# Fitting a minibinder to a DUF2845 protein

The target, a DUF2845 domain-containing protein from uncultured Desulfobacter sp.: MRSYVNTYAFRCGDGKRNLASEGQHKYQILKDCGPPVSKEIVGVDESRGVYRIVEEWLYIINERGSKQMYLIKFDDKGIAVKIDWLGKQI

The starting 94-residue minibinder: SAAARLREFREFLKRWLAEPPEEASLEELKMYATIFRHYARLAELAGRPDLARRVRAIVRKLRRVADSDLSEEEKQREKDRLIREFLRILREEE

In silico complex, binder last:
Amino acid sequence: MRSYVNTYAFRCGDGKRNLASEGQHKYQILKDCGPPVSKEIVGVDESRGVYRIVEEWLYIINERGSKQMYLIKFDDKGIAVKIDWLGKQI
Amino acid sequence: SAAARLREFREFLKRWLAEPPEEASLEELKMYATIFRHYARLAELAGRPDLARRVRAIVRKLRRVADSDLSEEEKQREKDRLIREFLRILREEE
Repeated sequence: MRSYVNTYAFRCGDGKRNLASEGQHKYQILKDCGPPVSKEIVGVDESRGVYRIVEEWLYIINERGSKQMYLIKFDDKGIAVKIDWLGKQI
Repeated sequence: SAAARLREFREFLKRWLAEPPEEASLEELKMYATIFRHYARLAELAGRPDLARRVRAIVRKLRRVADSDLSEEEKQREKDRLIREFLRILREEE
């Protein structure tokens, strides 16, 4: 049995040439992947930690004949600090 | 355009939600809440604030179920009900 897992990167752009990954600035991701399906400014998380999440982008990416959803979370510097795969379990 | 993206997201979600049910869990409920919240945001951007409000009501209910102390069986039933409600909203837009 296999459960879904979070991913820290996904291929995007023409011919899947580009890679969206943690540590990239949102303008790099926008250039490489194009506009997301949706953007949202979110409230500051109550968590104390390394980063504060202030914005989310949702991408729908065609991978090997199926569409996959990825959510990118950005800190207040515009850095992608988390990329989640929003998949379904088999 | 926002309206075109909303239509594409709607068609994608109708197909994506039609697959076999998944076991309810905190991560699964949060996943649906996140996805539906983004649909509501896009609806708002497309000039459909009434649609956005209806979807956000479902998002709030999903969050409440996720944070509740309901049994796993009860959470599954609530998840299924809320997903069906969302699907009904999507189909009304046809």

The site centres on the target's strands. From the binder's first helix, Phe9, Phe12 and Trp16 cover a hydrophobic patch including target Val37, Leu58, Ile60 and Met69. From its second, Met31 and Ile35 meet target Leu86, Arg37 forms salt bridges with target Glu40 and Glu56, and His38 hydrogen-bonds to target Ser38 and Glu56.

All structures and binding outcomes here are computed predictions, not measurements. Each candidate mutates the best binder so far, called the parent sequence, and is compared with it.

## Candidate 1

Q: What does Glu19→Asp do in the loop between the helices?

A: Predicted binding is essentially unchanged. Glu19 rests against target Lys88, whereas the shorter Asp hydrogen-bonds to it through its own backbone, apparently an even trade.

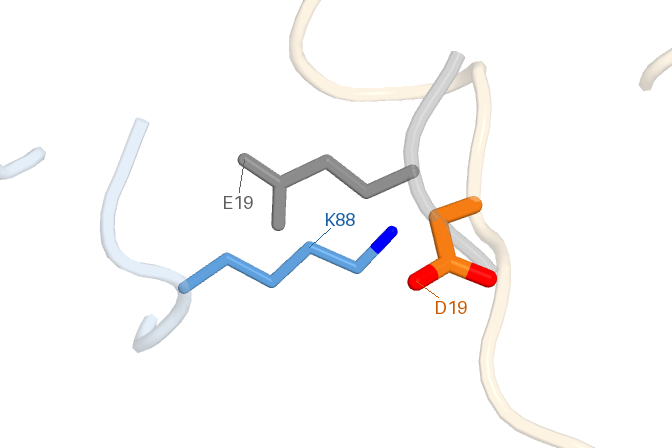
Glu19→Asp beside target Lys88, with the old side chain gray, the new one orange and target residues blue. The close-ups each come from a single predicted structure, whose polar contacts are dashed; the discussion ignores those that don't recur across predictions.

## Candidate 2

Q: What follows from combining Glu19→Lys, Arg37→Glu and His38→Phe?

A: The modelled interface deteriorates sharply, leaving no reliable placement. Glu37 would face the acidic target Glu40 and Glu56, Phe cannot reproduce histidine's side-chain hydrogen bonds, and Lys19 could repel target Lys88. Any of these may contribute.

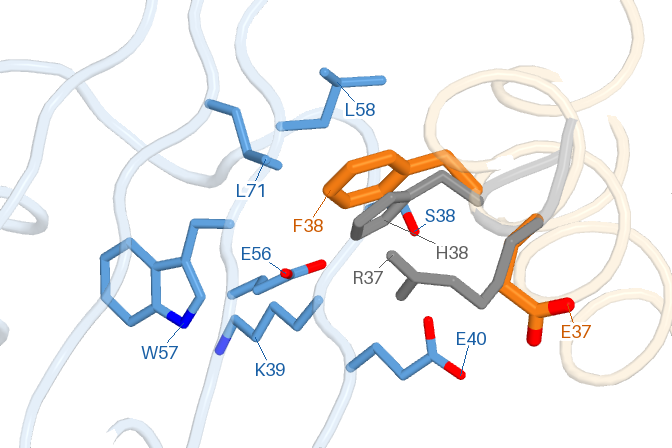
His38→Phe and Arg37→Glu overlaid on the parent pose, near target Ser38, Glu40 and Glu56.

## Candidate 3

Q: How does Thr34→Glu fare in the second helix?

A: This is a far poorer predicted binder, with an uncertain pose. Thr34 only grazes target Glu56 and Leu71. A longer, negative side chain probably suits neither the acid nor the hydrophobic neighbour.

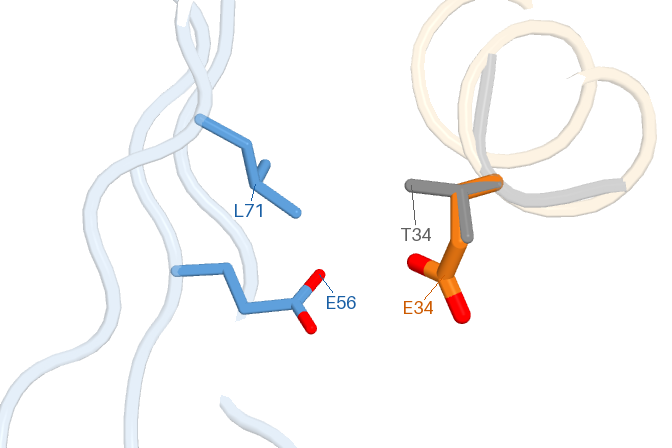
Thr34→Glu overlaid on the parent pose, beside target Glu56 and Leu71.

## Candidate 4

Q: What happens with Phe12→Val, Glu19→Lys and Ile35→Lys?

A: The modelled interface deteriorates. Val12 keeps target Ile60 and Lys67 and reaches Gln89, but loses target Met69, as does binder Trp16. Lys19 lets go of target Lys88. Lys35 retains isoleucine's packing and adds a hydrogen bond to the target's Leu86 backbone. Thinner cover over Met69 may matter, although binder Phe9 now touches it.

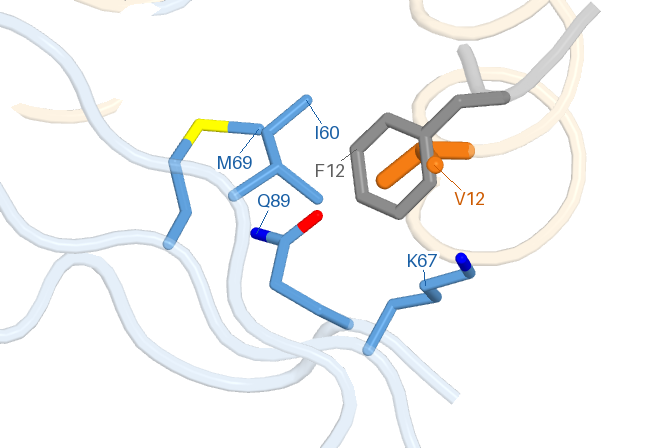
Phe12→Val among target Ile60, Lys67, Met69 and Gln89.

## Candidate 5

Q: What is the effect of His38→Tyr alone?

A: Predicted binding falls steeply, and the binder finds no dependable position. His38 hydrogen-bonds to target Ser38 and Glu56 while lying against Leu58 and Leu71. Since candidate 2 carries Phe here and also fares badly, a larger ring probably cannot match histidine's geometry.

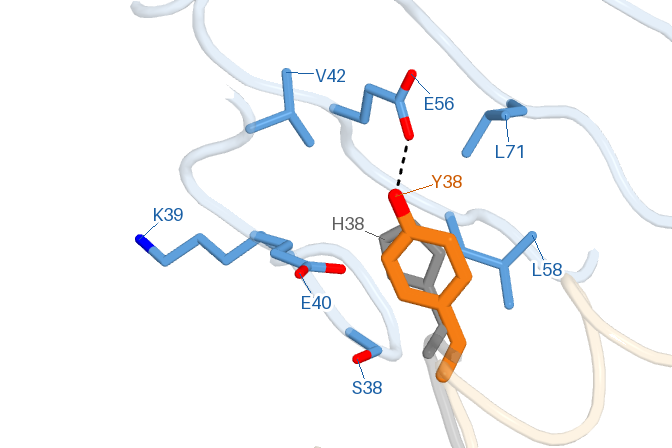
His38→Tyr near target Ser38, Glu56, Leu58 and Leu71.

## Candidate 6

Q: What comes of Glu27→Ser, Glu28→Met and Leu42→Phe in the second helix?

A: The result is a much poorer predicted binder that cannot be placed confidently. Neither glutamate holds a steady contact in the parent sequence, and Leu42 just brushes target Val37, so the contacts explain little.

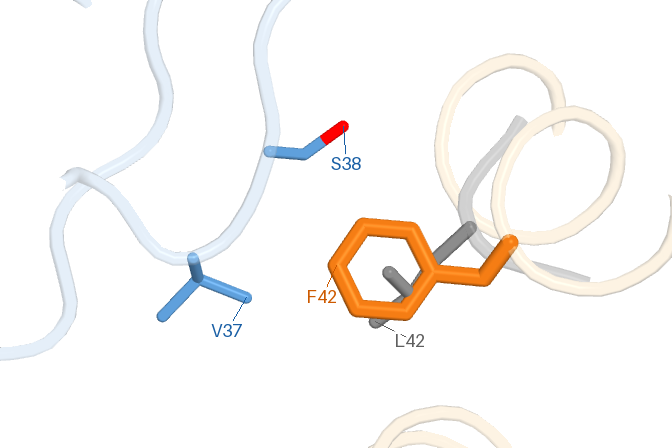
Leu42→Phe beside target Val37 and Ser38.

## Candidate 7

Q: How do Arg5→Lys, Glu28→Leu and Arg41→Tyr play out?

A: The modelled interface deteriorates severely, with no trustworthy pose. All are peripheral: Arg5 skims target Pro36 and Val37, Arg41 skims target Ser38 and Lys39, and Glu28 has no steady partner. The cause is unclear.

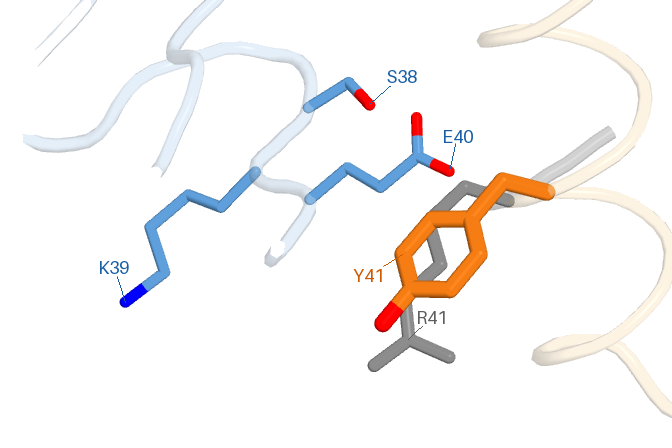
Arg41→Tyr near target Ser38, Lys39 and Glu40.

## Candidate 8

Q: What about Arg5→Lys with Phe9→Arg and Leu42→Tyr?

A: This candidate is a far poorer predicted binder, and its placement is unresolved. Arg9 would bring charge to target Val37, Leu58 and Ile60, where Phe9 packs. That is a plausible cost, but both accompanying mutations fall at positions changed in other weak candidates.

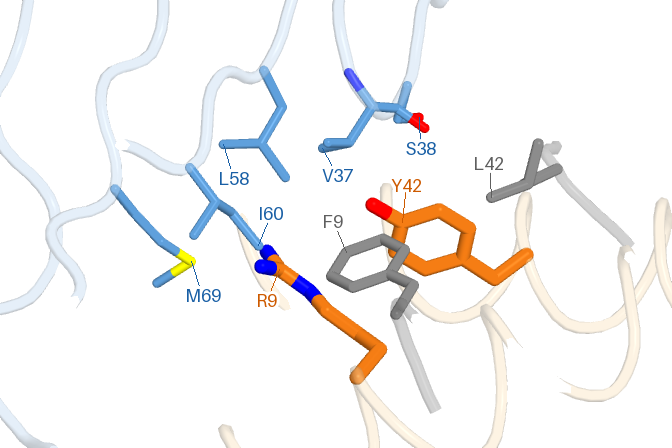
Phe9→Arg and Leu42→Tyr near target Val37, Ser38, Leu58 and Ile60.

## Candidate 9

Q: What does Phe9→Leu do in the first helix?

A: The modelled interface improves greatly. Of phenylalanine's partners, Leu9 keeps only target Leu58, and the pose shifts. Binder Arg5 now packs against target Val37, binder Arg15 meets target Gln89, and binder Trp16 hydrogen-bonds to the target's Met1 backbone, while binder His38 leaves target Leu58. A smaller hydrophobic side chain seems to let the binder settle more favorably. This becomes the parent sequence.

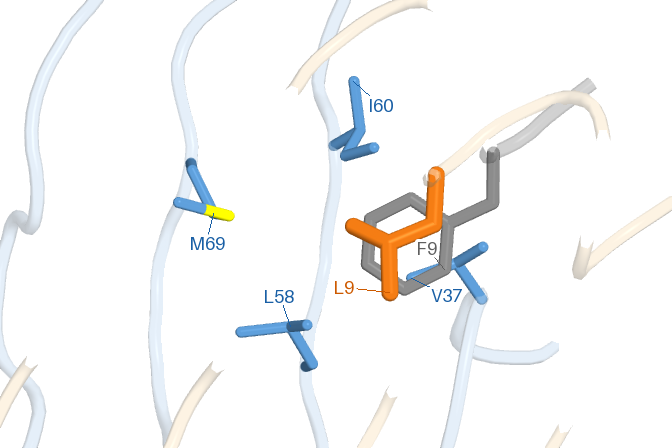
Phe9→Leu among target Val37, Leu58, Ile60 and Met69.

## Candidate 10

Q: How does the charge reversal Glu27→Arg turn out?

A: Predicted binding holds level. In the shifted pose Glu27 lies against target Tyr4, and Arg does likewise, suggesting that the sign of the charge matters little.

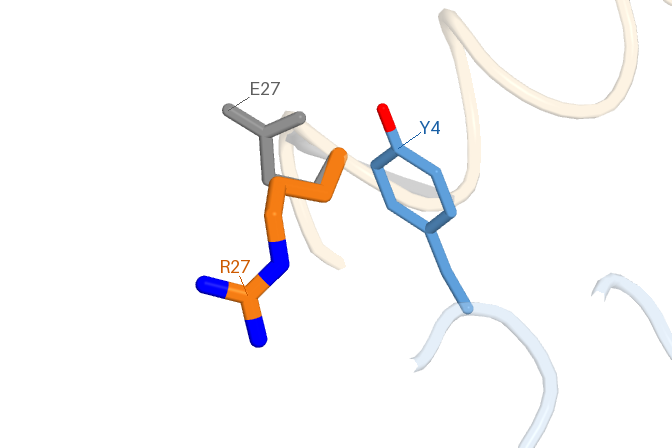
Glu27→Arg beside target Tyr4.

## Candidate 11

Q: What results from Glu11→Gln, Phe12→Trp and Pro20→Gln?

A: The candidate is a comparable predicted binder. Trp12 keeps phenylalanine's partners, adds target Gly87 and Lys88, and hydrogen-bonds to the target's Lys67 backbone. Gln20 bonds to target Arg2 through its side chain, replacing proline's backbone bond, and Gln11 remains marginal. However, binder Trp16 loses target Met1, Arg2 and Met69, perhaps cancelling the gains.

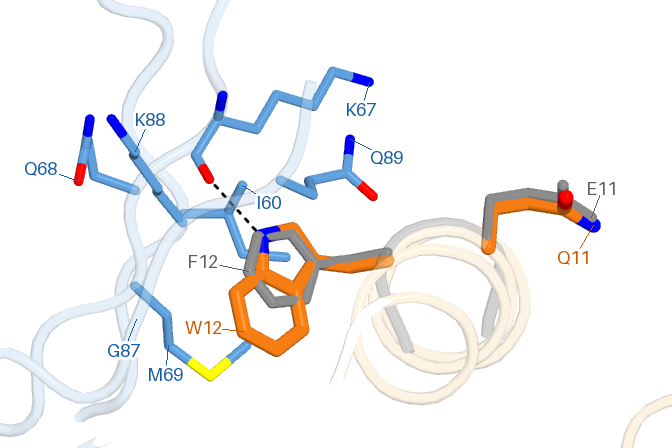
Phe12→Trp and Glu11→Gln near target Ile60, Lys67, Met69 and Gln89.

## Candidate 12

Q: What is the effect of Glu11→Asp in the first helix?

A: The modelled interface is about as good as before. Both acids scarcely reach target Gln89, so shortening the side chain seems to disturb little.

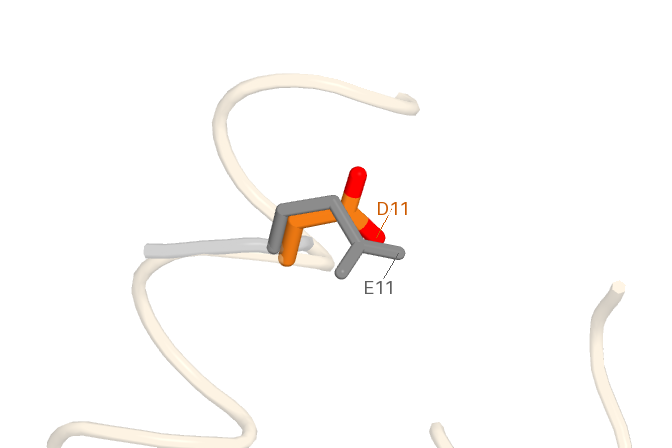
Glu11→Asp, with no target residue close enough to draw.

## Candidate 13

Q: How do Arg15→Glu, Ser25→Ile and Glu27→Gln fare together?

A: Predicted binding hardly moves. Glu15 still touches target Gln89 and removes a positive charge near target Lys67. Ile25 makes no steady contact, and Gln27 draws back from target Tyr4. Binder Trp16 gains target Leu86 while binder Met31 loses it, and loop contacts with target Arg2 reshuffle without evident benefit.

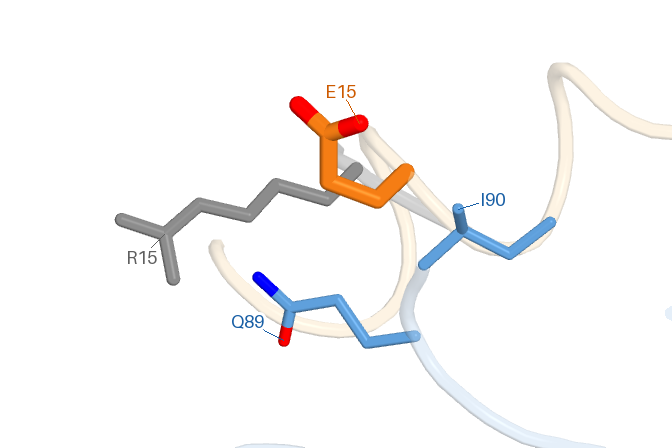
Arg15→Glu near target Gln89 and Ile90.

## Candidate 14

Q: What does Glu19→Asp do now that Leu9 is present?

A: It makes a better predicted binder. Glu19 hydrogen-bonds to the target's Met1 backbone, whereas Asp only grazes target Arg2. Binder Trp16 also releases Met1, but gains target Gly87, while binder Phe12 gains target Lys88 and binder Met31 gains target Arg2. The benefit is probably indirect and, given candidate 1, dependent on the pose. The parent sequence now carries Leu9 and Asp19.

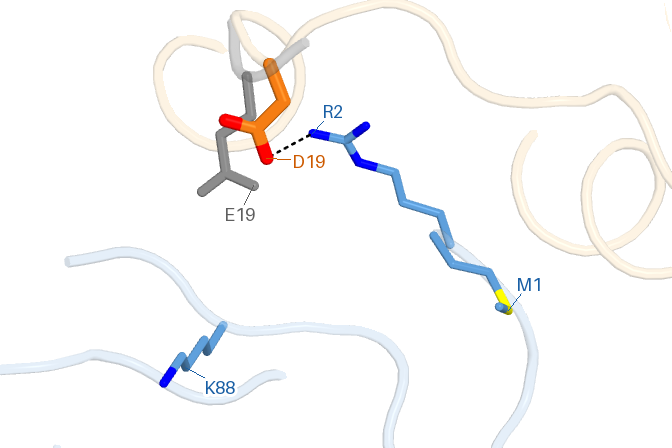
Glu19→Asp near target Met1, Arg2 and Lys88.

## Candidate 15

Q: What happens with Glu27→Leu?

A: The modelled interface deteriorates. Leu packs against target Tyr4, which Glu27 now only brushes, but binder Trp16 and Met31 both lose target Arg2. The local gain may come at the expense of that neighbouring loop contact.

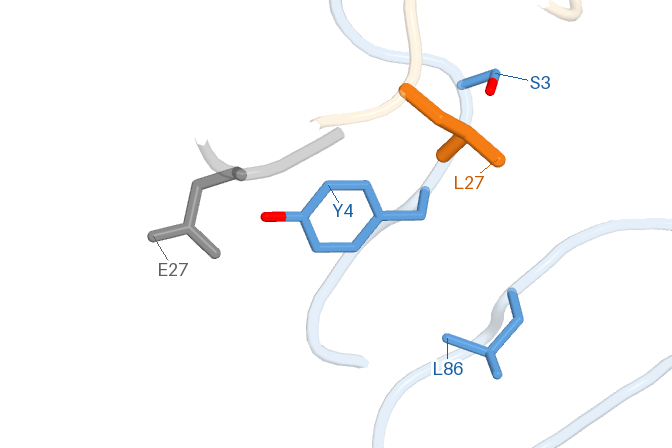
Glu27→Leu near target Ser3, Tyr4 and Leu86, with the old binder overlaid on the new pose.

## Candidate 16

Q: How does Arg5→Asn turn out?

A: Predicted binding stays much the same. Asn keeps the packing against target Val37 and adds a hydrogen bond to its backbone. Binder Trp16 and Met31 again lose target Arg2, a loss the new bond may offset.

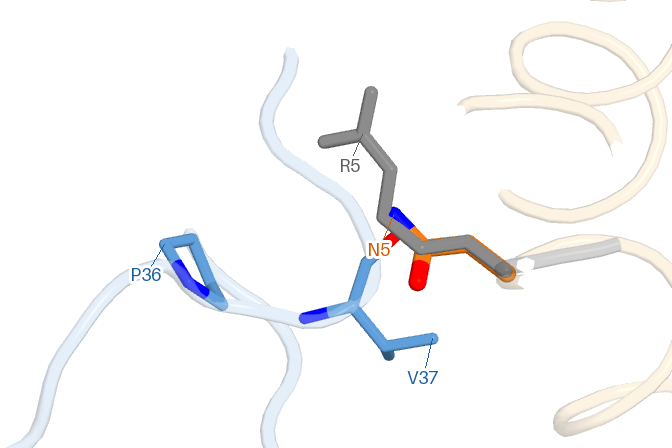
Arg5→Asn beside target Pro36 and Val37.

## Candidate 17

Q: What comes of Glu11→Asp, Arg15→Gly and Glu22→Arg?

A: The modelled interface improves. Asp11 goes beyond glutamate's glancing contact to hydrogen-bond to target Gln89 through its own backbone. Gly15 gives up most of arginine's contact with Gln89, and position 22 still has no steady partner. Binder Phe12 gains target Gln68, binder Ile35 gains target Leu58, and binder Trp16 bonds to the target's Leu86 backbone. Removing arginine's bulk may allow a closer approach, but no single mutation can be credited. All three are kept.

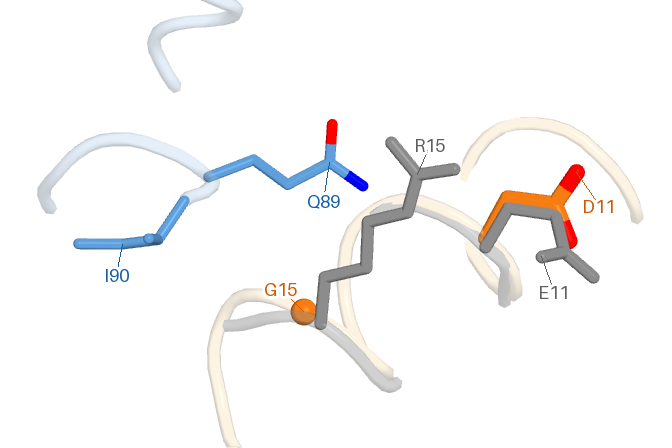
Arg15→Gly and Glu11→Asp near target Gln89 and Ile90.

## What the predictions favor

Candidate 17 is the best overall and a far better predicted binder than the start, with a confidently modelled interface. It carries Phe9→Leu, Glu11→Asp, Arg15→Gly, Glu19→Asp and Glu22→Arg.

Its sequence: SAAARLRELRDFLKGWLADPPREASLEELKMYATIFRHYARLAELAGRPDLARRVRAIVRKLRRVADSDLSEEEKQREKDRLIREFLRILREEE

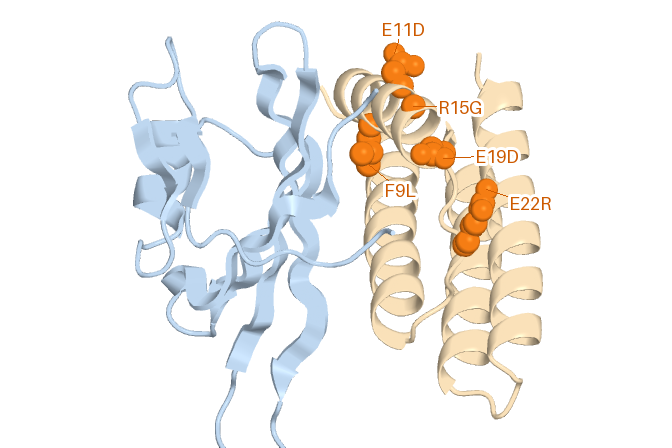
The final complex, with the target pale blue, the binder pale orange and side chains that differ from the start as orange spheres.

The predictions favor hydrophobic cover over target Leu58, Ile60, Met69 and Leu86. In the binder, that means leucine rather than phenylalanine at 9, an aromatic ring at 12, and retaining Trp16, Met31 and Ile35. Trp16 and Met31 also hold target Arg2, and a short Asp19 suits this arrangement.

On the polar side, they favor keeping binder His38 for its hydrogen bonds to target Ser38 and Glu56, and binder Arg37 for its salt bridges to target Glu40 and Glu56. The small binder Thr34 can bond to target Tyr4.

The clearest binder mutations to avoid are Thr34→Glu, His38→Tyr and Glu27→Leu. Charge at 9 or 35, valine at 12, an acid at 37 and aromatic rings at 41 or 42 are also suspect, though they appear only in combinations.